A phenylalanine on one of the target's helices lay at the heart of this site, with prolines, threonines and charged side chains around it. The target was an HTH hxlR-type domain-containing protein from Enterobacterales, and its partner was a 65-residue minibinder. All structures and outcomes were computed, not measured, and reflect how a structure prediction model judged each variant's interface.

The target sequence was: MQRTRLQDMPCPVARSLERVGEWWSILIIRDAFQGLTRFDEFQQSLQLSPTILTRRLKYLVESGILEKQLYHARPARYEYLLTERGNDFFPVIAALFHWGNQHFAPDGPAVILTDRRTGTPVEPILLNNTTQQPIRAEDVTIAAGSVRSDIINKRLALMHEKNVANVRYSPHSIESSKEK

The starting binder was: DELNEEEILEILRRLRRKYGVEKEYEAYAQFLEYVEDRGEPPNKDNLYAFLAERYGIDEDEVRRL

This is the structural model for those sequences.
């Protein structure tokens, strides 16, 4: 209810957070990539109350990240399977995995990401498809897309004004920023 | 009138062996969705109706437990 404002926002990060911004949701998706599909399996792995887990799984199904599939008729029993949309989330899981091990594992990693075929450690990176080089925050910016949005345009204008203010005091500074 | 999570799980656990409710957490989740979809409270009458409808358990038998 209180999160419907994020899904109405034009920012793709805000729209994503509406679906997965609750941190149990990302952990459920992590477990689904590890092959867990059944309510009791998720409950055993996460130790959530059944009430909380019910809401999170229902929301992931409503969001099109998981699909609920009957695997036993009487009594009815269900599996929760990653959809194509859910499978496309894997790069985000891999990034969180790597970042967490880099910054929040003071005694070393408790788990590591490995190649399924070779068993060797995997270090995920984000590449610019055009340059084949790692993407760094200082090398990219955000620009207006093909869909007009007044909210986005106002935010981009604010960011532009700050960047112009930071190139202050001389015309020489303006020429330097153009060389980027 | 409304049952809490542990009260519902206790009832489901009593039915576990006899009626095939051995996955009580999954049954609990289904019951919560059942009442939410109907806009109804999670009380005993609704739990017994759910069990009769989805698990085929006689409502009168459940009341005897």
């Amino acid at each position: 209810m209180q999160r419907t404002r994020l899904q109405d926002m034009p920012c793709p990060v805000a729209r994503s957070l509406e679906r997965v911004g609750e941190w149990w949701s990302i952990l459920i998706i992590r477990d689904a990539f590890q092959g867990l599909t059944r309510f009791d399996e998720f409950q055993q792995s996460l130790q959530l109350s059944p009430t909380i887990l019910t809401r999170r799984l229902k929301y992931l199904v409503e969001s099109g990240i998981l699909e609920k599939q009957l695997y036993h008729a009487r009594p009815a029993r269900y599996e929760y399977l990653l959809t194509e949309r859910g499978n496309d989330f894997f790069p985000v899981i891999a990034a969180l995995f790597h970042w967490g091990n880099q910054h929040f594992a003071p005694d070393g990693p408790a788990v590591i990401l490995t190649d399924r075929r070779t068993g060797t450690p995997v270090e995920p990176i984000l590449l610019n498809n055009t340059t084949q080089q790692p993407i760094r925050a200082e090398d990219v910016t955000i620009a207006a897309g093909s869909v007009r949005s007044d909210i986005i345009n106002k935010r981009l204008a604010l960011m532009h004004e700050k960047n112009v203010a930071n190139v202050r005091y001389s015309p020489h500074s303006i020429e330097s920023s153009k060389e980027k | 009138d409304e049952l809490n999570e542990e009260e519902i799980l206790e009832i489901l656990r009593r039915l576990r062996r006899k009626y095939g409710v051995e996955k009580e957490y999954e049954a609990y989740a289904q019951f919560l969705e059942y009442v939410e979809d109907r806009g109804e409270p999670p009380n005993k009458d609704n739990l017994y109706a759910f069990l009769a409808e989805r698990y085929g358990i006689d409502e009168d038998e459940v009341r005897r437990l």

The binder's second helix made most of the contacts, lying across that phenylalanine, target Phe39. Each trial mutated the incumbent, the best binder so far.

The first trial changed Glu5 to Arg and Glu36 to Ala. Glu5 had touched target Pro50 and hydrogen-bonded to target Thr51, while Glu36 formed a salt bridge with target Lys58. The model found the variant far less likely to bind and could not place it reliably. Losing either polar interaction might have been responsible.

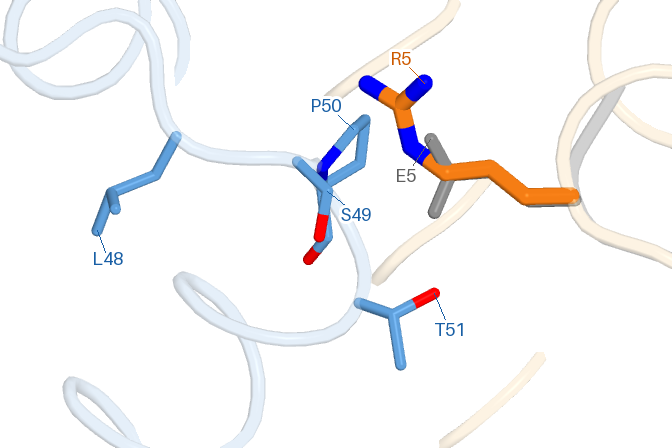
Glu5 to Arg is overlaid on the earlier pose, with the old side chain gray, the new one orange, and target Ser49, Pro50 and Thr51 blue. Here and below, any dashes link polar atoms that lie close in one sampled model; some don't hold up in repeat predictions, and the text doesn't count them.

Next came Ala29 to Ser and Glu33 to Ile. Ala29 had rested against target Phe39 and Thr54, and Glu33 had paired with target Lys68. By the model, this variant was more likely to bind, and it became the incumbent. Ser29 added a hydrogen bond to target Thr54, which Ile33 also touched. That fit may have outweighed losing the salt bridge and binder Gln30's hydrogen bond to the target's Ala76 backbone.

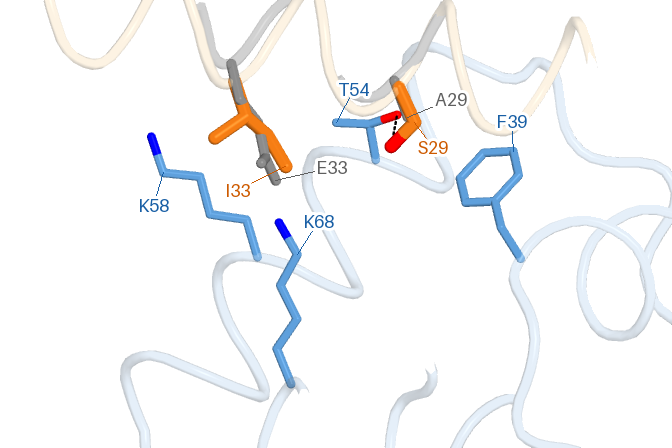
Ala29 to Ser and Glu33 to Ile appear with target Phe39, Thr54, Lys58 and Lys68.

Gly56 to Glu altered a loop residue with no lasting target contact. Predicted binding became more likely, and the mutation was kept. The glutamate formed a salt bridge with target Arg74, which probably helped by extending the interface to a complementary charge.

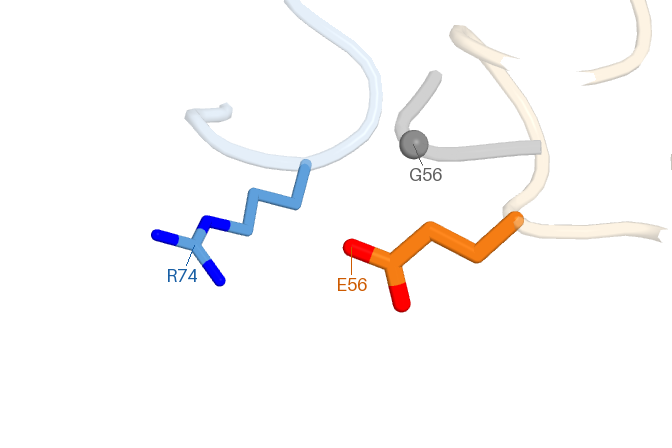
Gly56 to Glu appears with target Arg74.

The fourth trial combined Tyr25 to Asn with Arg54 to Lys. The tyrosine had lain against target Phe39, Gln43 and Pro50; the arginine had touched target Pro75 and bonded to the Ala76 backbone, near target Arg77. The model rated binding far less likely. Lys54 preserved the packing and the bond, and Asn25 hydrogen-bonded to target Gln43, but binder Glu26 no longer rested on target Arg77. Losing the broad aromatic ring was a plausible cause, though the mutations were not separated.

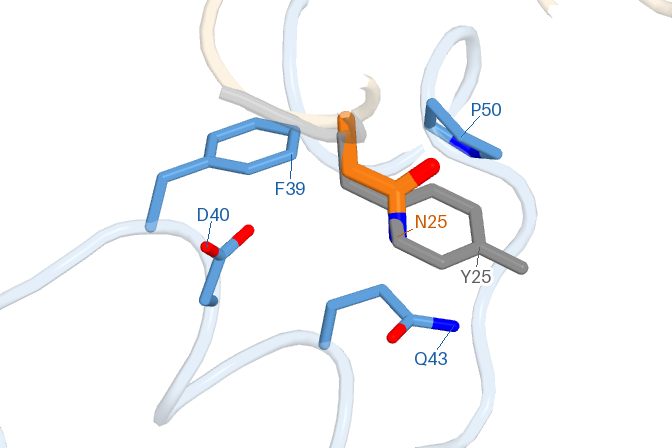
Tyr25 to Asn is shown among target Phe39, Asp40, Gln43 and Pro50.

Glu22 to Ala shortened a loop residue that only grazed target Arg77 in the incumbent. The modelled chance of binding fell sharply. Ala22 made no lasting contact, binder Glu26 slipped off target Phe39, and binder Ser29 lost its packing against target Thr54. Glu22's own meagre contact did not explain so large an effect.

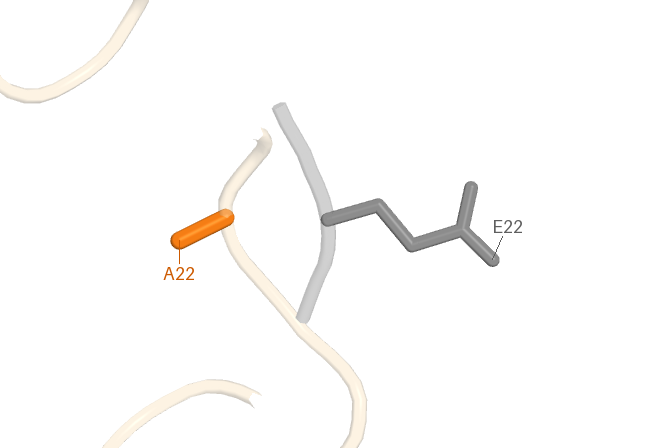
Glu22 to Ala is shown with the old binder overlaid on the new pose.

Next door, Lys23 to Gly removed a side chain that had leaned on target Arg77, positive charge beside positive charge. The model judged this binder more likely to bind, so it took over as incumbent. Gly23 only brushed target Asp40 and Arg77, while binder Tyr25 settled against Asp40 and binder Leu32 left target Thr54. Relief of repulsion was a likely reason, perhaps helped by glycine's backbone freedom.

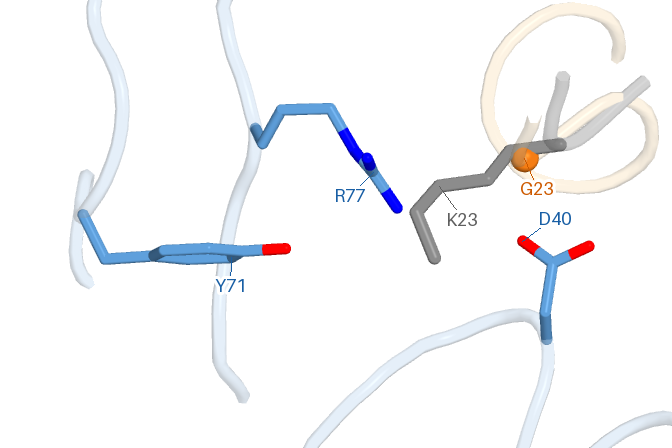
Lys23 to Gly appears with target Asp40, Tyr71 and Arg77.

Glu26 to Ile replaced a residue that touched target Phe39, formed a salt bridge with target Arg77 and hydrogen-bonded to the target's Tyr78 backbone. Its own backbone bonded to target Asp40, despite their like charges. Binding was far less likely in the prediction. Ile26 merely rested against Asp40, and although binder Glu22 took up the bridge to Arg77, that apparently could not replace the lost polar network.

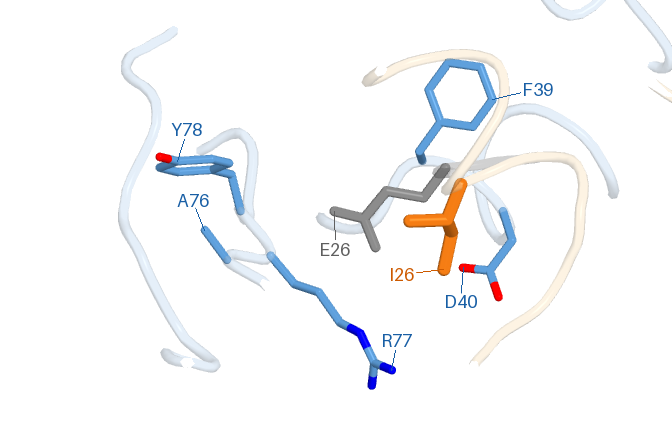
Glu26 to Ile is drawn with target Phe39, Asp40, Arg77 and Tyr78.

Tyr25 to Asp exchanged the ring that now contacted target Phe39, Asp40, Gln43 and Pro50 for a short acid. This left the binder less likely to bind, by the model. Asp25 hydrogen-bonded to Gln43, but the backbones of binder residues 25 and 26 both let go of Asp40. A small, negative side chain probably suited neither the nonpolar surface nor the nearby acid.

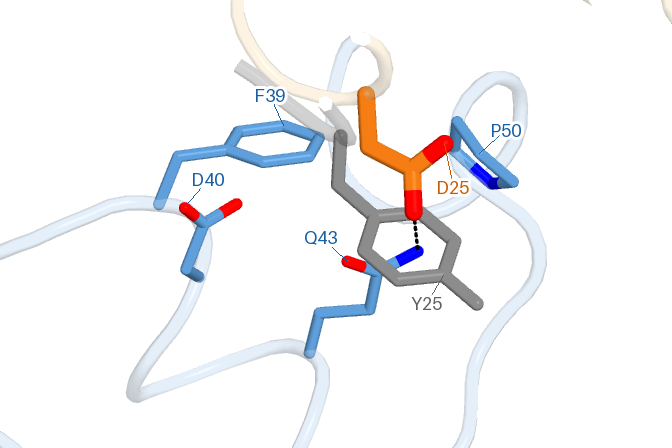
Tyr25 to Asp is shown among target Phe39, Asp40, Gln43 and Pro50.

Tyr25 to Phe took just the hydroxyl off that same ring. The model considered binding about equally likely, and the incumbent stayed. Phe25 kept the packing and the backbone bond to target Asp40, suggesting that the ring was the useful part of tyrosine.

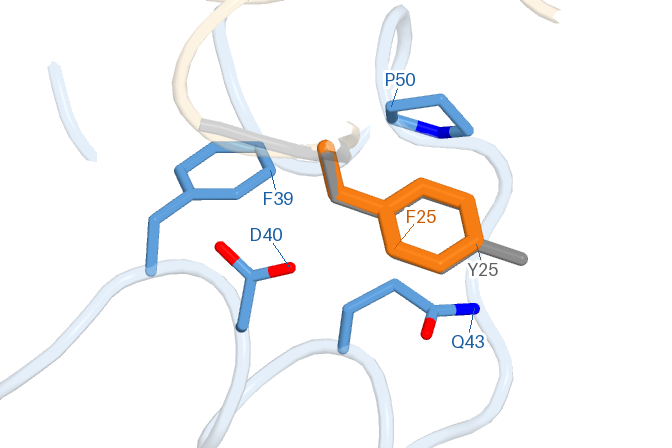
Tyr25 to Phe appears with target Phe39, Asp40, Gln43 and Pro50.

Glu26 to Lys reversed the charge that faced target Arg77 and the Tyr78 backbone. The predicted likelihood of binding plunged. No dependable pose emerged, but lysine would be expected to repel the arginine and could not accept a hydrogen bond as glutamate did.

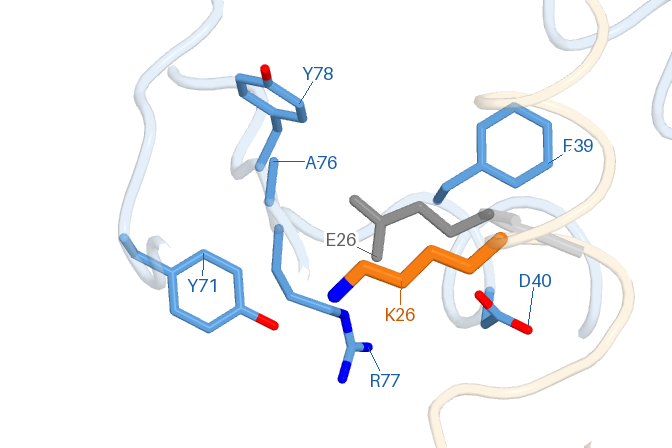
Glu26 to Lys is overlaid on the earlier pose beside target Phe39, Asp40, Arg77 and Tyr78.

The eleventh trial paired Leu9 to Thr with Tyr25 to Glu. Leu9 had skimmed target Pro50, part of the patch beneath Tyr25. According to the model, the pair made binding much less likely. Neither new residue held on to Pro50, and hydrogen bonds disappeared between binder Glu26 and target Asp40 and between binder Tyr28 and target Thr51. Stripping nonpolar cover from the proline may have loosened the neighbouring contacts.

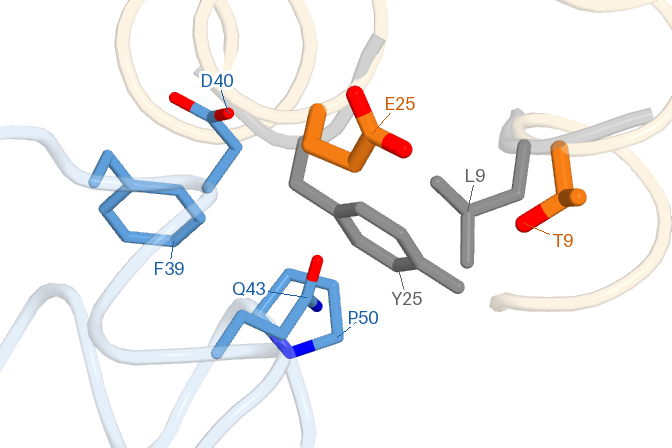
Tyr25 to Glu and Leu9 to Thr appear with target Phe39, Asp40, Gln43 and Pro50.

Ser29 to Ala restored the starting residue where serine touched target Phe39 and hydrogen-bonded to target Thr54. The model found the reverted binder less likely to bind. The packing survived and only the hydrogen bond went, which suggested that the hydroxyl had a value of its own.

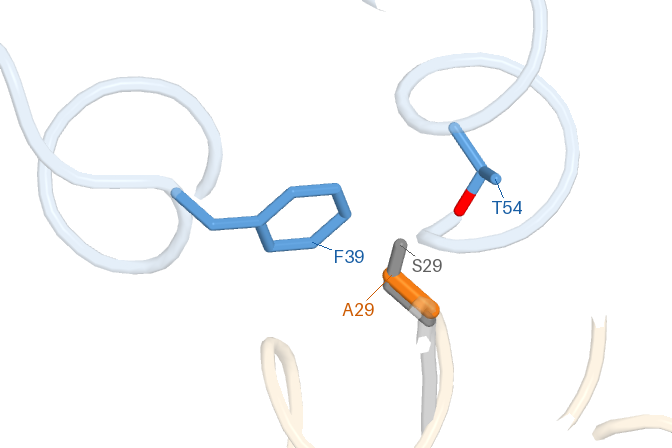
Ser29 to Ala is drawn with target Phe39 and Thr54.

Glu24 to Leu arrived together with Ile33 to Leu. Glu24 had scarcely reached target Asp40, and Ile33 sat against target Thr54. Binding became more likely by the model, and both mutations were carried forward. Leu24's backbone hydrogen-bonded to Asp40, while Leu33 maintained the Thr54 contact. Removing a negative charge near Asp40 may have eased the approach, although either mutation could have supplied the gain.

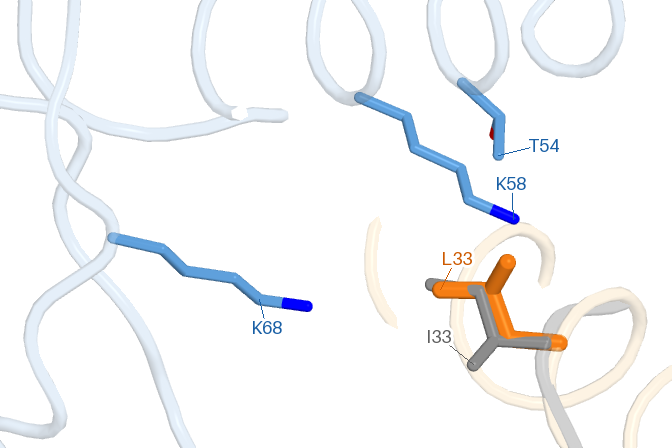
Ile33 to Leu appears with target Thr54, Lys58 and Lys68.

Ser29 to His put a ring where serine met target Phe39 and Thr54. The result was far less likely to bind, the model indicated. His29 hydrogen-bonded to target Thr54 and Tyr80, yet binder Tyr25 lost target Asp40 and binder Glu26 lost Phe39. The bulkier residue seemed to gain its contacts by displacing its neighbours.

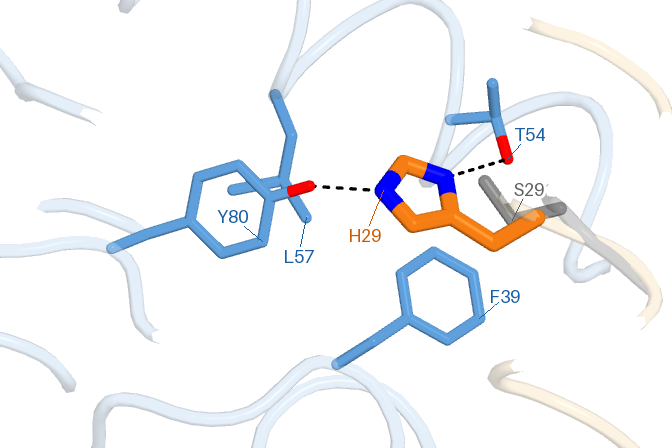
Ser29 to His is shown among target Phe39, Thr54, Leu57 and Tyr80.

Ser29 to Thr and Glu56 to Leu then changed the partners of target Thr54 and Arg74, respectively. The model put the chance of binding far lower and gave no trustworthy placement. Threonine's extra methyl group might have crowded the interface, and leucine could not form a salt bridge, but their shares of the loss remained unknown.

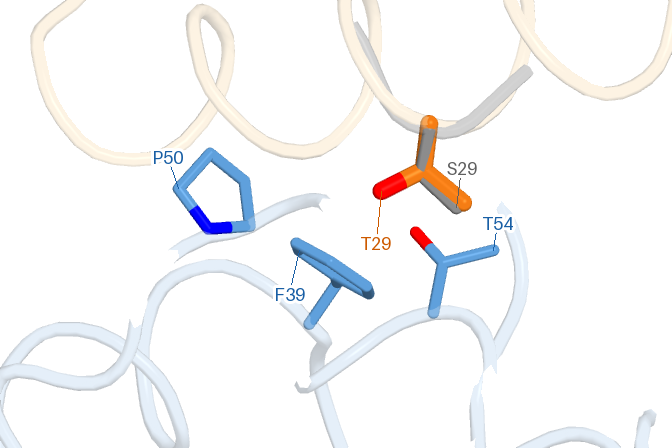
Ser29 to Thr is overlaid on the earlier pose beside target Phe39, Pro50 and Thr54.

Tyr25 to Glu returned, now with Arg54 to Phe. Tyr25 had covered the patch around target Phe39, and Arg54 had engaged target Pro75 and the Ala76 backbone. This combination was predicted to be less likely to bind. Glu25 lost target Asp40 and Gln43, while Phe54 touched Pro75 and Ala76, leaving the hydrogen bond to binder Gln30. The result fitted a preference for a ring at position 25 without isolating it.

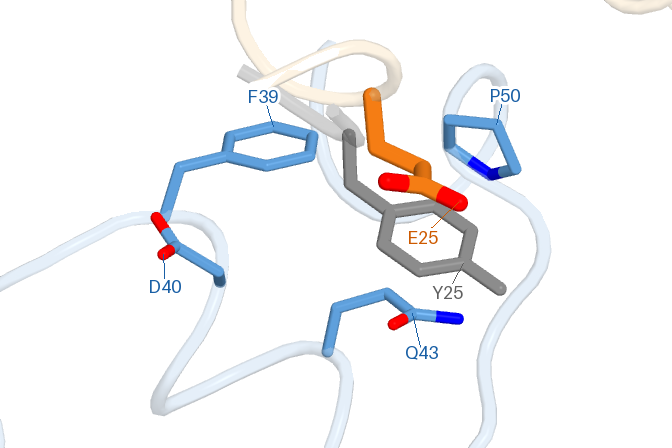
Tyr25 to Glu is drawn with target Phe39, Asp40, Gln43 and Pro50.

Glu5 to Asp and Leu33 to Ser shortened two side chains. Glu5 had hydrogen-bonded to target Ser49 and Thr51, and Leu33 had lain on target Thr54. Modelled binding became far less likely. Asp5 hardly reached its partners, Ser33 had no stable contact, and binder Tyr28 came away from Thr51. Lost reach at either position could have accounted for this.

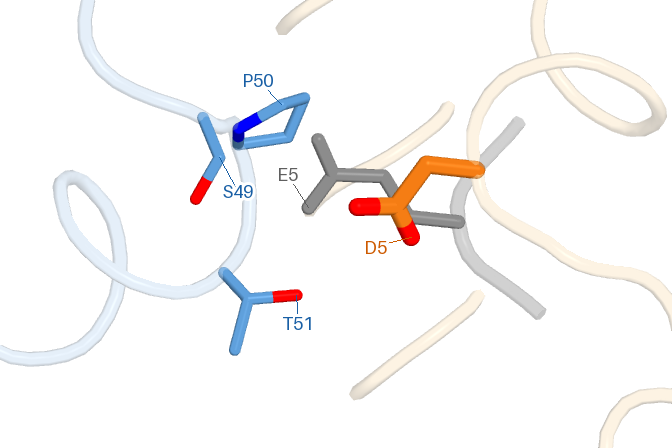
Glu5 to Asp appears with target Ser49, Pro50 and Thr51.

Gly23 to His was tried with Glu56 to Gln. The glycine had lightly touched target Asp40 and Arg77, and the glutamate had paired with target Arg74. The model saw about the same likelihood of binding, so the incumbent remained. His23 hydrogen-bonded to Asp40 and Arg77, but binder Tyr25 lost Asp40, and Gln56 met Arg74 without a salt bridge. Gains and losses may have cancelled.

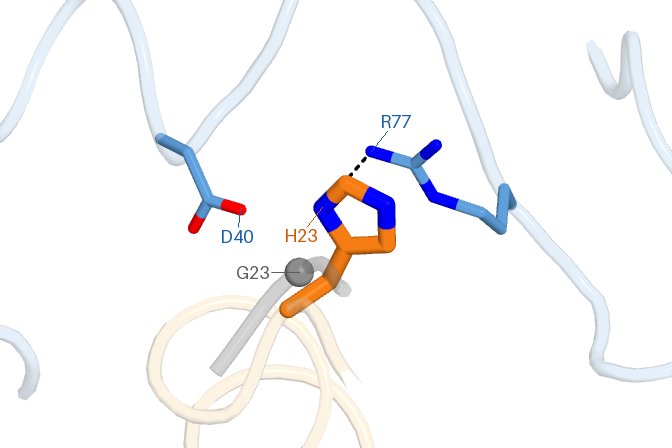
Gly23 to His is shown beside target Asp40 and Arg77.

The best design overall came from the thirteenth trial: DELNEEEILEILRRLRRKYGVEGLYEAYSQFLLYVEDRGEPPNKDNLYAFLAERYEIDEDEVRRL

Relative to the start, it carried Lys23 to Gly, Glu24 to Leu, Ala29 to Ser, Glu33 to Leu and Gly56 to Glu. The model placed it confidently and found it far more likely to bind than the starting binder.

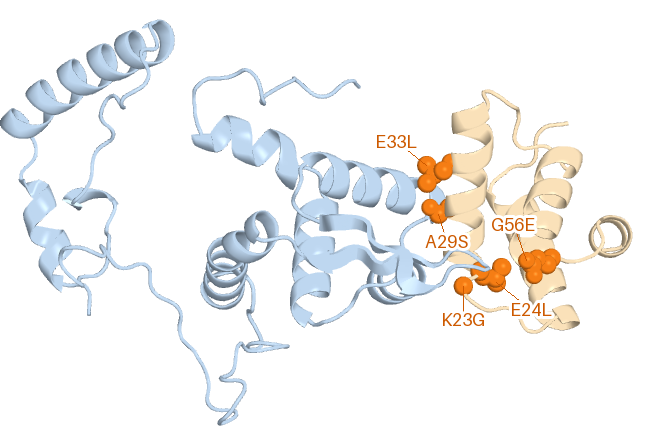
The final complex has the target in pale blue and the binder in pale orange, with changed side chains as orange spheres.

What the predictions favored was an interface carried by the binder's second helix. That meant an aromatic ring, Tyr or Phe, at position 25 over target Phe39 and Pro50, glutamate at 26 facing target Arg77 and the Tyr78 backbone, and a small serine at 29 bonding to target Thr54. In the loops, they favored glycine over lysine at 23, glutamate at 56 beside target Arg74, and keeping Glu22.

With less certainty, because the evidence came from paired mutations, they favored leucine at 24 and 33, a full-length glutamate at 5 reaching target Ser49 and Thr51, and Glu36 opposite target Lys58. They disfavored small polar or acidic replacements at 25, a hydrophobic or positive residue at 26, and bulk at 29, where even an added hydrogen bond did not make up for the neighbouring contacts that were lost.